Designing a nanobody against the Prp protease

The target was the ribosomal processing cysteine protease Prp from Peptoniphilus.

Target sequence: MISIEIYKKDNLFFGFKSQGHADYSNGEYDIVCAGVSTLTQTLYFYLQDKGITDVEESQKQGYLYYKVKKNIEKPEVQAAFEFMLTGLELLKNNYSKYIKLKIMEVQND

Starting nanobody, numbered sequentially along the chain: EVQLLESGGGLVQPGGSLRLSCAASGRIDSTYNMAWFRQAPGKERELVSEILDDDIRAYADSVKGRFTISRDNSKNTLYLQMNSLKPEDTAVYYCNAIEVGGEDPVDYWGQGTLVTVSS

Here is the predicted structure of the unmutated complex.
């Protein structure tokens, strides 16, 4: 099971956490894990190419945490998160036993 | 290494309140993402609330406005204040911690504490 949380504050996306393993295949090149990784890594590199560099990230096997700290309201940031979320929803629709996807509302503190 | 121990669960009537605690045996500070998960019988474990490395708090829609996550770094303790409890909040609640920004961060889990909401 891969758990994916998308963080949202004041109706704006700003980060995500991906945790776990799909266990779709028997340990090598899991296509579900590959799909999730491609979408999340594409978000990271796309925003970096757009000059969005004030970010927090932490990564190990089976874990990725990423958060944009400034300029989250820029159209390219929101569009990138929306695009990634659409891709993740397509994966979940096809592999629902292996992916849990949630949008998490942040309190205004 | 960190060990997490949850407490504060119990039986409560609908509309009641409980405060869960998660005591850590090692230093836990604001460089950790911490969370409360819950698992109801026959269901998958689900995220309830988390407090991120910048003390930014996030909540699942089902608990927003009713639950409050907090931590006290001087006591190495994470809290979950649960108000306006409903029967669907019945579950085993688990504490979780993972360090941010470290190489190969370790994922820590407690053993869980049972919350039962029933009349």
């Amino acid at each position: 099971m891969i758990s994916i949380e998308i963080y949202k504050k004041d109706n704006l996306f700003f980060g995500f956490k991906s945790q776990g393993h799909a266990d779709y295949s028997n340990g090598e090149y899991d296509i579900v894990c590959a799909g999730v990784s491609t979408l999340t890594q594409t978000l990271y590199f796309y925003l970096q190419d757009k000059g969005i560099t004030d970010v927090e990230e932490s990564q190990k096997q089976g874990y990725l945490y990423y958060k944009v700290k400034k300029n989250i309201e820029k159209p390219e940031v929101q569009a990138a998160f929306e695009f990634m979320l659409t891709g993740l929803e397509l994966l979940k629709n096809n592999y629902s036993k292996y992916i849990k996807l949630k949008i998490m509302e942040v309190q205004n503190d | 290494e960190v060990q997490l121990l949850e407490s504060g669960g119990g039986l409560v009537q609908p509309g009641g309140s409980l405060r869960l605690s998660c005591a850590a045996s090692g230093r836990i500070d604001s460089t950790y993402n911490m969370a409360w998960f819950r698992q109801a019988p026959g269901k998958e474990r689900e995220l309830v609330s988390e407090i991120l490395d910048d003390d930014i708090r996030a909540y699942a829609d089902s608990v927003k406005g009713r639950f409050t996550i907090s931590r006290d770094n001087s006591k190495n303790t994470l809290y979950l204040q649960m108000n306006s409890l409903k029967p669907e909040d019945t579950a085993v609640y688990y504490c979780n911690a993972i360090e941010v920004g470290g190489e190969d961060p370790v994922d820590y889990w407690g053993q869980g504490t049972l919350v039962t909401v029933s009349s």

Every structure and binding outcome described here was computed by a predictive model, and none was measured.

The first trial made two changes in the binder's CDR2 loop: aspartate 53 to proline and arginine 57 to lysine. Asp53 had a hydrogen bond to the target's Tyr65 and a salt bridge to its Lys67, but lay near the like-charged Glu56. Arg57 paired its backbone with the target's Gln107 and formed a salt bridge with Asp109. The predicted effect was negative. The variant had no reliable placement on the target, so neither change could be singled out.

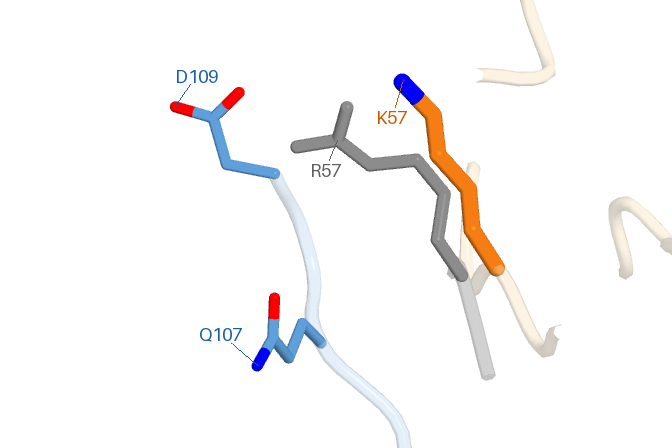
Arginine 57 to lysine near the target's Gln107 and Asp109, with the old side chain gray, the new one orange and target residues blue. In every panel, a dashed line is a polar contact in that particular model; a bond that most other predictions lack is treated as absent in the text.

The second trial changed leucine 52 to methionine, tyrosine 59 to threonine and valine 100 to leucine. Leu52 grazed the target's Tyr7 and Tyr65, Tyr59 bonded through its backbone to Glu105 and leaned on Gln107, and Val100, in CDR3, rested against Glu56 and Tyr65. Together they had a negative predicted effect, with no dependable complex to show why.

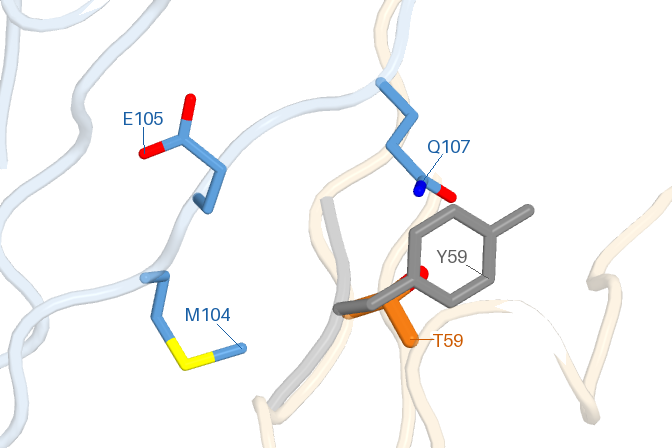
Tyrosine 59 to threonine beside the target's Met104, Glu105 and Gln107.

Next came leucine 52 to tryptophan and isoleucine 98 to phenylalanine. Leu52 lay at the edge of the target's Tyr7 and Tyr65, and Ile98, in CDR3, sat against its Tyr63. The effect was predicted to be negative, and the binding position became uncertain. One or both rings may have been too bulky beside these tyrosines.

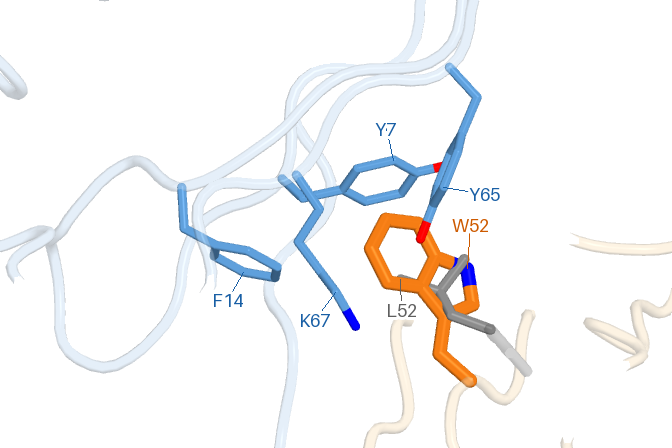
Leucine 52 to tryptophan among the target's Tyr7, Phe14, Tyr65 and Lys67.

The fourth trial changed only tyrosine 59 to lysine, where the binder ran alongside the target's Glu105 and Gln107. The predicted effect was strongly negative, and the model could not settle on a complex. Lysine can make the same backbone bond, so the likelier cause was a flexible, charged side chain replacing a largely nonpolar one.

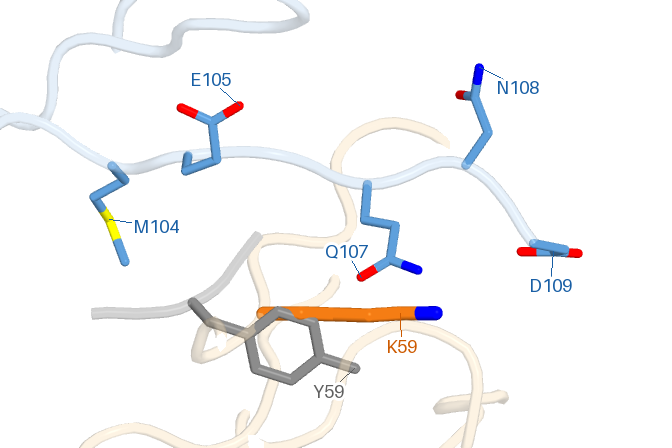
Tyrosine 59 to lysine along the target's Met104, Glu105, Gln107 and Asp109.

The fifth trial combined aspartate 53 to alanine, aspartate 54 to glycine and isoleucine 98 to arginine. Both aspartates formed salt bridges with the target's Lys67, and Ile98 touched its Tyr63. This gave a negative predicted effect and no trustworthy placement. Stripping Lys67 of its acidic partners could have been responsible, as could putting a charge against Tyr63.

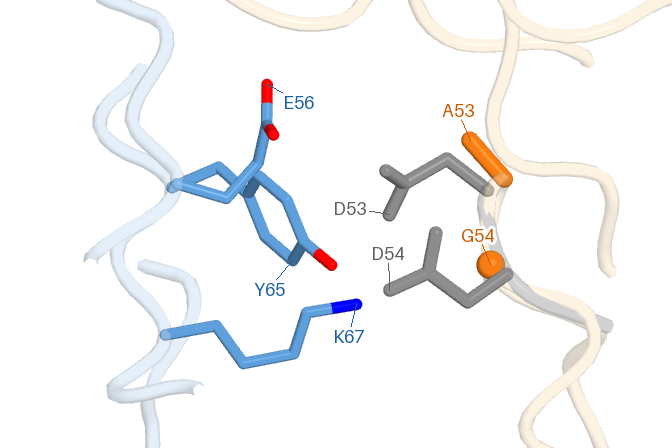
Aspartate 53 to alanine and aspartate 54 to glycine, overlaid on the earlier complex near the target's Glu56, Tyr65 and Lys67.

The sixth trial, also made from the starting design, changed arginine 57 to lysine and aspartate 104 to glutamate. Arg57 held the target's Gln107 and Asp109, while Asp104, in CDR3, lay against its Lys60. The predicted effect was positive, and this became the best design so far. Lys57 kept the backbone bond to Gln107 but let go of Asp109. Glu104 stayed against Lys60 and added a backbone bond to the target's Gln59, while the binder's Val100 left Tyr65. A better seated CDR3 may have outweighed those losses, though neither change was tested alone.

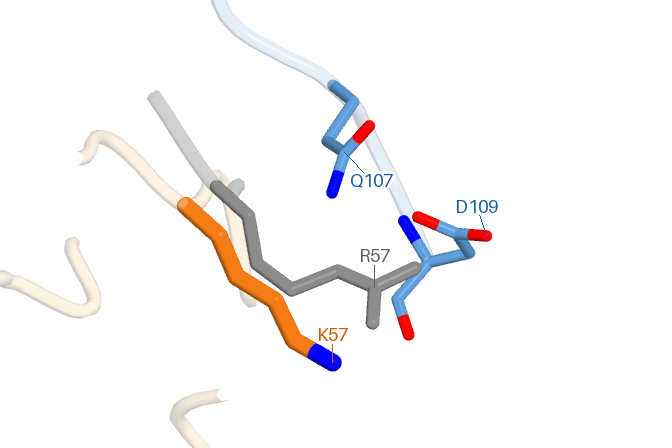
Arginine 57 to lysine next to the target's Gln107 and Asp109.

From that design, the seventh trial changed aspartate 54 to tyrosine and glutamate 104 to isoleucine. Asp54 paired with the target's Lys67, and Glu104 met its Gln59 and Lys60. The predicted effect was sharply negative, leaving no credible bound arrangement. Each change removed an acid from beside a target lysine, which plausibly weakened the attraction.

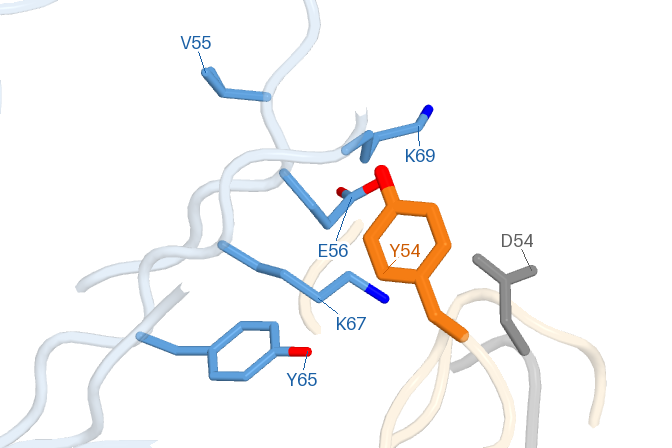
Aspartate 54 to tyrosine, overlaid on the earlier complex near the target's Glu56, Tyr65 and Lys67.

The eighth trial changed proline 105 to arginine. This CDR3 proline nestled against the target's Gln59, Lys60 and Tyr63, with a backbone bond to Lys60. A large negative effect was predicted, and the binder had no definite position. Proline probably stiffened the loop and fitted compactly against Tyr63, whereas arginine would loosen it and bring positive charge toward Lys60.

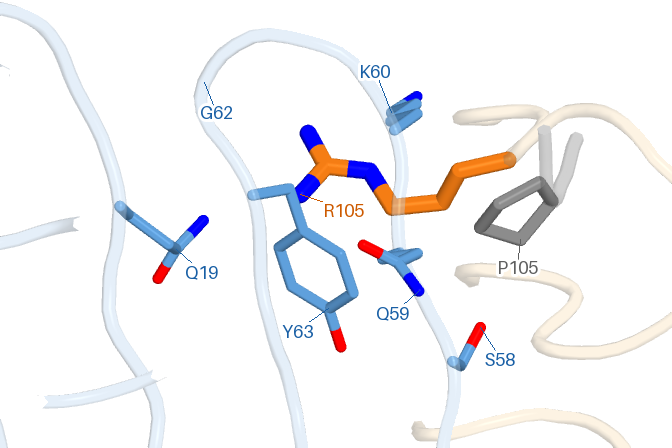
Proline 105 to arginine, overlaid on the earlier complex near the target's Gln59, Lys60 and Tyr63.

In the ninth trial, leucine 52 to glutamate was paired with glutamate 99 to serine. Leu52 by now pressed against the target's Tyr7 and Tyr65, while Glu99 only brushed its Ser58. The predicted effect was strongly negative, with no convincing complex. A charge between two aromatic rings seemed the likelier culprit, although the serine could have contributed.

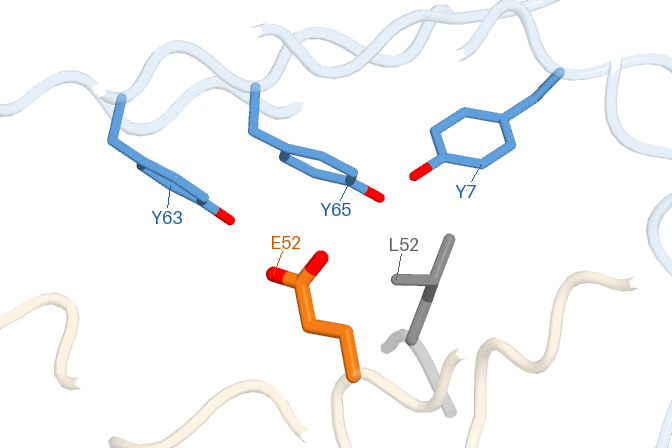
Leucine 52 to glutamate near the target's Tyr7, Tyr63 and Tyr65.

The tenth trial made a single change at the same contact with the target's Tyr7 and Tyr65, leucine 52 to asparagine. Its predicted effect was also strongly negative, and the placement was unreliable. Asparagine is close to leucine in size but polar, which suggested that this spot needed a hydrophobic side chain.

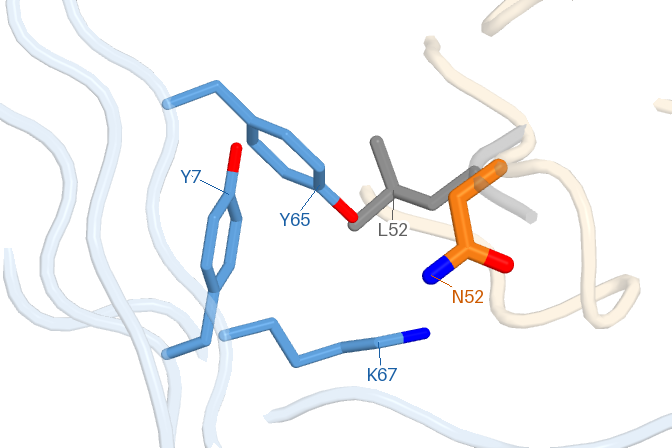
Leucine 52 to asparagine, overlaid on the earlier complex near the target's Tyr7, Tyr65 and Lys67.

The eleventh trial changed asparagine 33 to glutamate, in CDR1, and isoleucine 98 to leucine. Asn33 had started out against the target's Tyr65, and Ile98 against its Tyr63. The predicted effect was strongly positive, and both changes were carried forward. Glu33 formed a salt bridge with the target's Lys17 and lay against Tyr63, hydrogen bonding to it, while Leu98 kept its own contact with that ring. The binder's Ile56 and Glu104 also gained contacts with the target's Lys67 and Gln61, respectively. The longer, charged side chain at 33 offered the clearest explanation, but the leucine's share was unknown.

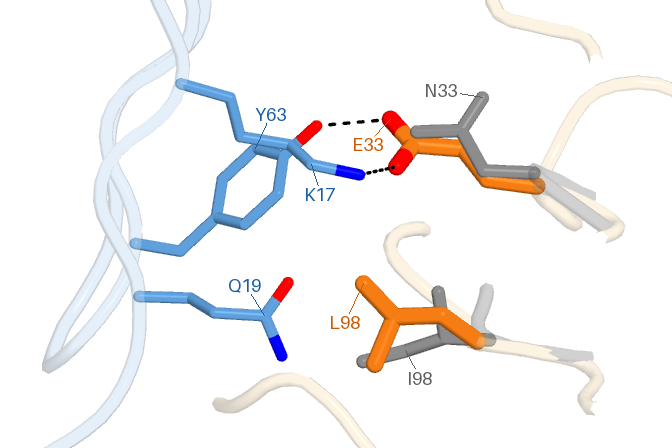
Asparagine 33 to glutamate and isoleucine 98 to leucine near the target's Lys17, Gln19 and Tyr63, with the old binder overlaid on the new complex.

The twelfth trial changed aspartate 53 to glycine and isoleucine 56 to asparagine. Asp53 sat between the target's attracting Lys67 and repelling Glu56, and Ile56 touched its Lys67 and Val106. The predicted effect was neutral, and neither change was kept. Gly53 made no lasting contact, Asn56 retained only Val106, and the binder's Asp54 gained a hydrogen bond to the target's Tyr65. Gains and losses may have cancelled.

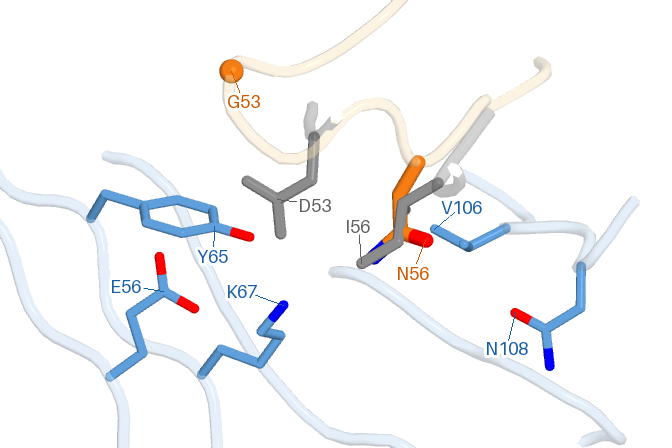
Isoleucine 56 to asparagine and aspartate 53 to glycine near the target's Glu56, Tyr65, Lys67 and Val106.

The thirteenth trial changed aspartate 53 to proline alone, again removing the acid between the target's Glu56 and Lys67. The predicted effect was positive, giving a new best design so far. Pro53 settled against the target's Tyr65, although the binder's Glu50 lost a hydrogen bond to Tyr7. Trading mixed charge interactions for a nonpolar contact probably helped. This design now held both changes from the first trial, so their effect evidently depended on the rest of the binder.

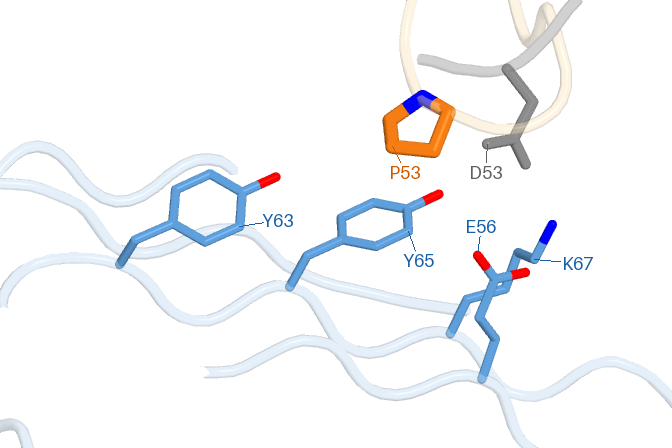
Aspartate 53 to proline beside the target's Glu56, Tyr63, Tyr65 and Lys67.

The fourteenth trial changed tyrosine 59 to phenylalanine, removing a hydroxyl from the residue alongside the target's Glu105 and Gln107. The predicted effect was neutral, and tyrosine stayed. Phe59 made the same backbone bond and the same contact with Gln107, so the hydroxyl apparently added little.

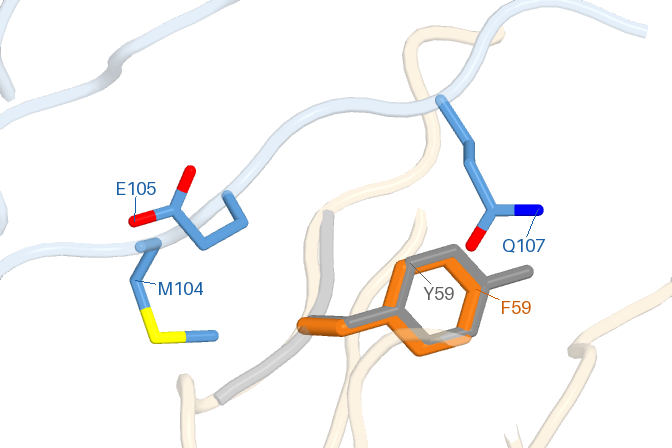
Tyrosine 59 to phenylalanine beside the target's Met104, Glu105 and Gln107.

The fifteenth trial changed lysine 57 to proline, alanine 58 to isoleucine and valine 100 to threonine. At this stage Lys57 had a salt bridge to the target's Asp109, Ala58 touched Met104, and Val100 met Tyr63 and bonded through its backbone to Lys60. The effect came out negative in the prediction. Thr100 kept valine's contacts and Ile58 spread onto the target's Tyr7 and Glu105, but Pro57 only skimmed the surface and the binder's Ile56 lost Lys67. Proline lacks both a charge and a backbone NH, so it may have been a poor fit along this target strand.

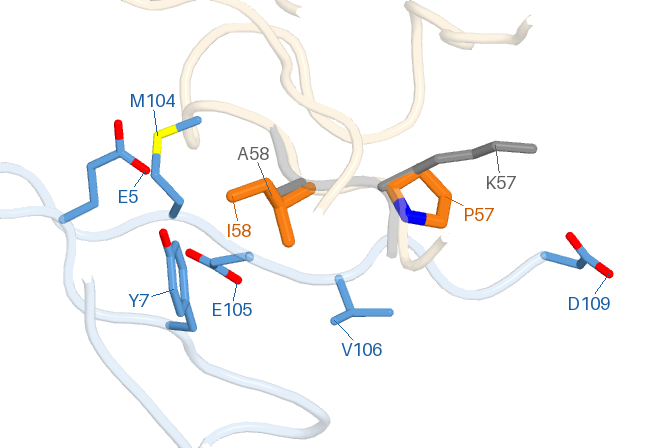
Alanine 58 to isoleucine and lysine 57 to proline near the target's Tyr7, Met104, Glu105 and Asp109.

The sixteenth trial changed proline 53 to leucine, tyrosine 59 to leucine and glycine 102 to glutamate. Pro53 rested on the target's Tyr65, Tyr59 met Glu105 and Gln107, and Gly102, in CDR3, bonded through its backbone to Lys60. The combination had a positive predicted effect and became the best design so far. Leu59 preserved tyrosine's contacts, while Leu53 and Glu102 only grazed the target's Tyr63 and Lys60, respectively. The binder's Asp54 moved against the target's Tyr65 and hydrogen bonded to it, and Glu50 reached Met104, but other contacts, including the salt bridge to Asp109, disappeared. The contacts did not clearly explain the gain.

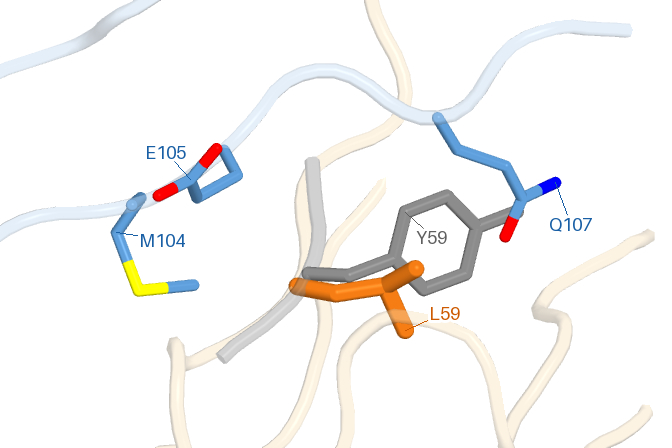
Tyrosine 59 to leucine beside the target's Met104, Glu105 and Gln107.

The seventeenth trial changed glutamate 50 to glutamine and aspartate 54 to glutamate. Glu50 formed a salt bridge with the target's Lys17 and touched Met104, despite the nearby acid Glu5. Asp54 engaged the target's Tyr65 and Lys67, close to Glu56. The predicted effect was negative. Gln50 hydrogen bonded to Glu5 but gave up Lys17 and Met104. Glu54 kept Lys67, yet left Tyr65 and pressed against Glu56, and the binder's Leu52 also lost Tyr65. These losses probably outweighed the relief of repulsion at Glu5.

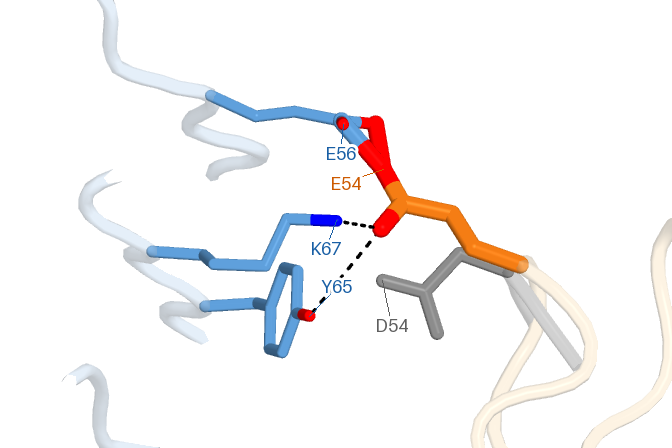
Aspartate 54 to glutamate near the target's Glu56, Tyr65 and Lys67.

The eighteenth trial changed leucine 52 to isoleucine, isoleucine 56 to valine and alanine 58 to aspartate. Leu52 lay against the target's Tyr7 and Tyr65, Ile56 against Phe14 and Val106, and Ala58 against Met104. The predicted effect was strongly negative, with no reliable complex. An acid against methionine was a plausible cause, though reshaping the other two hydrophobic contacts may also have mattered.

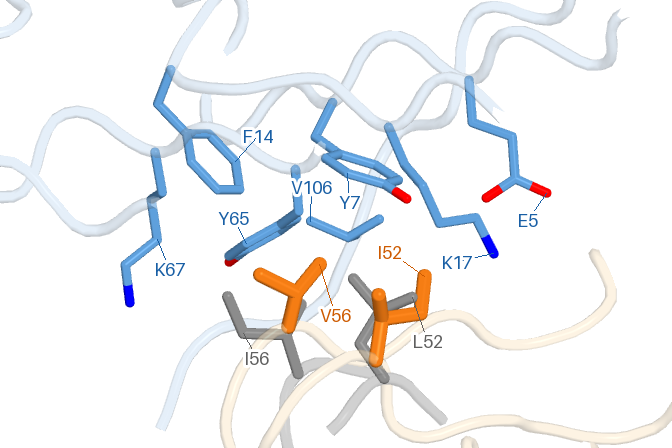
Isoleucine 56 to valine and leucine 52 to isoleucine near the target's Tyr7, Phe14, Tyr65 and Val106.

The best design overall came from the sixteenth trial. It carried Glu33, Leu53, Lys57, Leu59, Leu98, Glu102 and Glu104, had a confidently modelled interface, and was predicted to bind far better than the start.

Its sequence was: EVQLLESGGGLVQPGGSLRLSCAASGRIDSTYEMAWFRQAPGKERELVSEILLDDIKALADSVKGRFTISRDNSKNTLYLQMNSLKPEDTAVYYCNALEVGEEEPVDYWGQGTLVTVSS

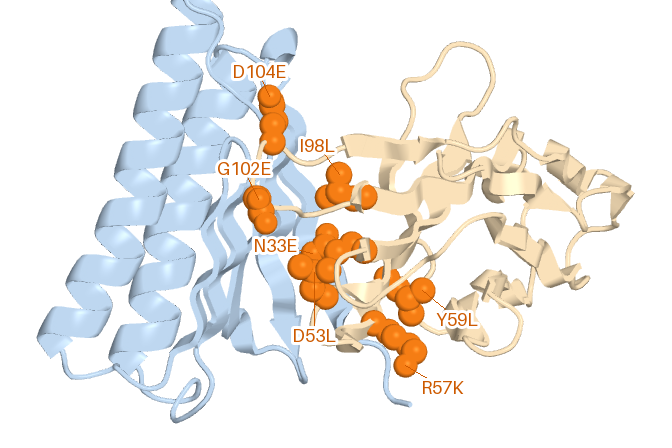
The final complex, with the target pale blue, the binder pale orange and side chains that differ from the start as orange spheres.

The predictions favored a binder that covered the target's strands with moderately sized nonpolar side chains. Leu52 met the target's Tyr7 and Tyr65, while Leu98, Val100 and Pro105 gathered on Tyr63, and Leu47, Ile56 and Ala58 covered the patch formed by Phe14, Met104 and Val106. Binder positions 57 and 59 paired their backbones with the target's Gln107 and Glu105, and 59 accepted tyrosine, phenylalanine or leucine.

The predictions also favored acids facing the target's lysines: Glu33 and Glu50 at Lys17, the short Asp54 at Lys67, and the unchanged framework residues Glu44 and Glu46 at Lys100 and Lys102. Once the other contacts were in place, binder position 53, near the target's Glu56, did better with a nonpolar residue. The clearest changes to avoid were a polar residue at 52, lysine at 59 and arginine at 105. Replacing Glu50 or Asp54, or putting proline at 57 or an acid at 58, also looked unfavorable, though these were tried only alongside other changes.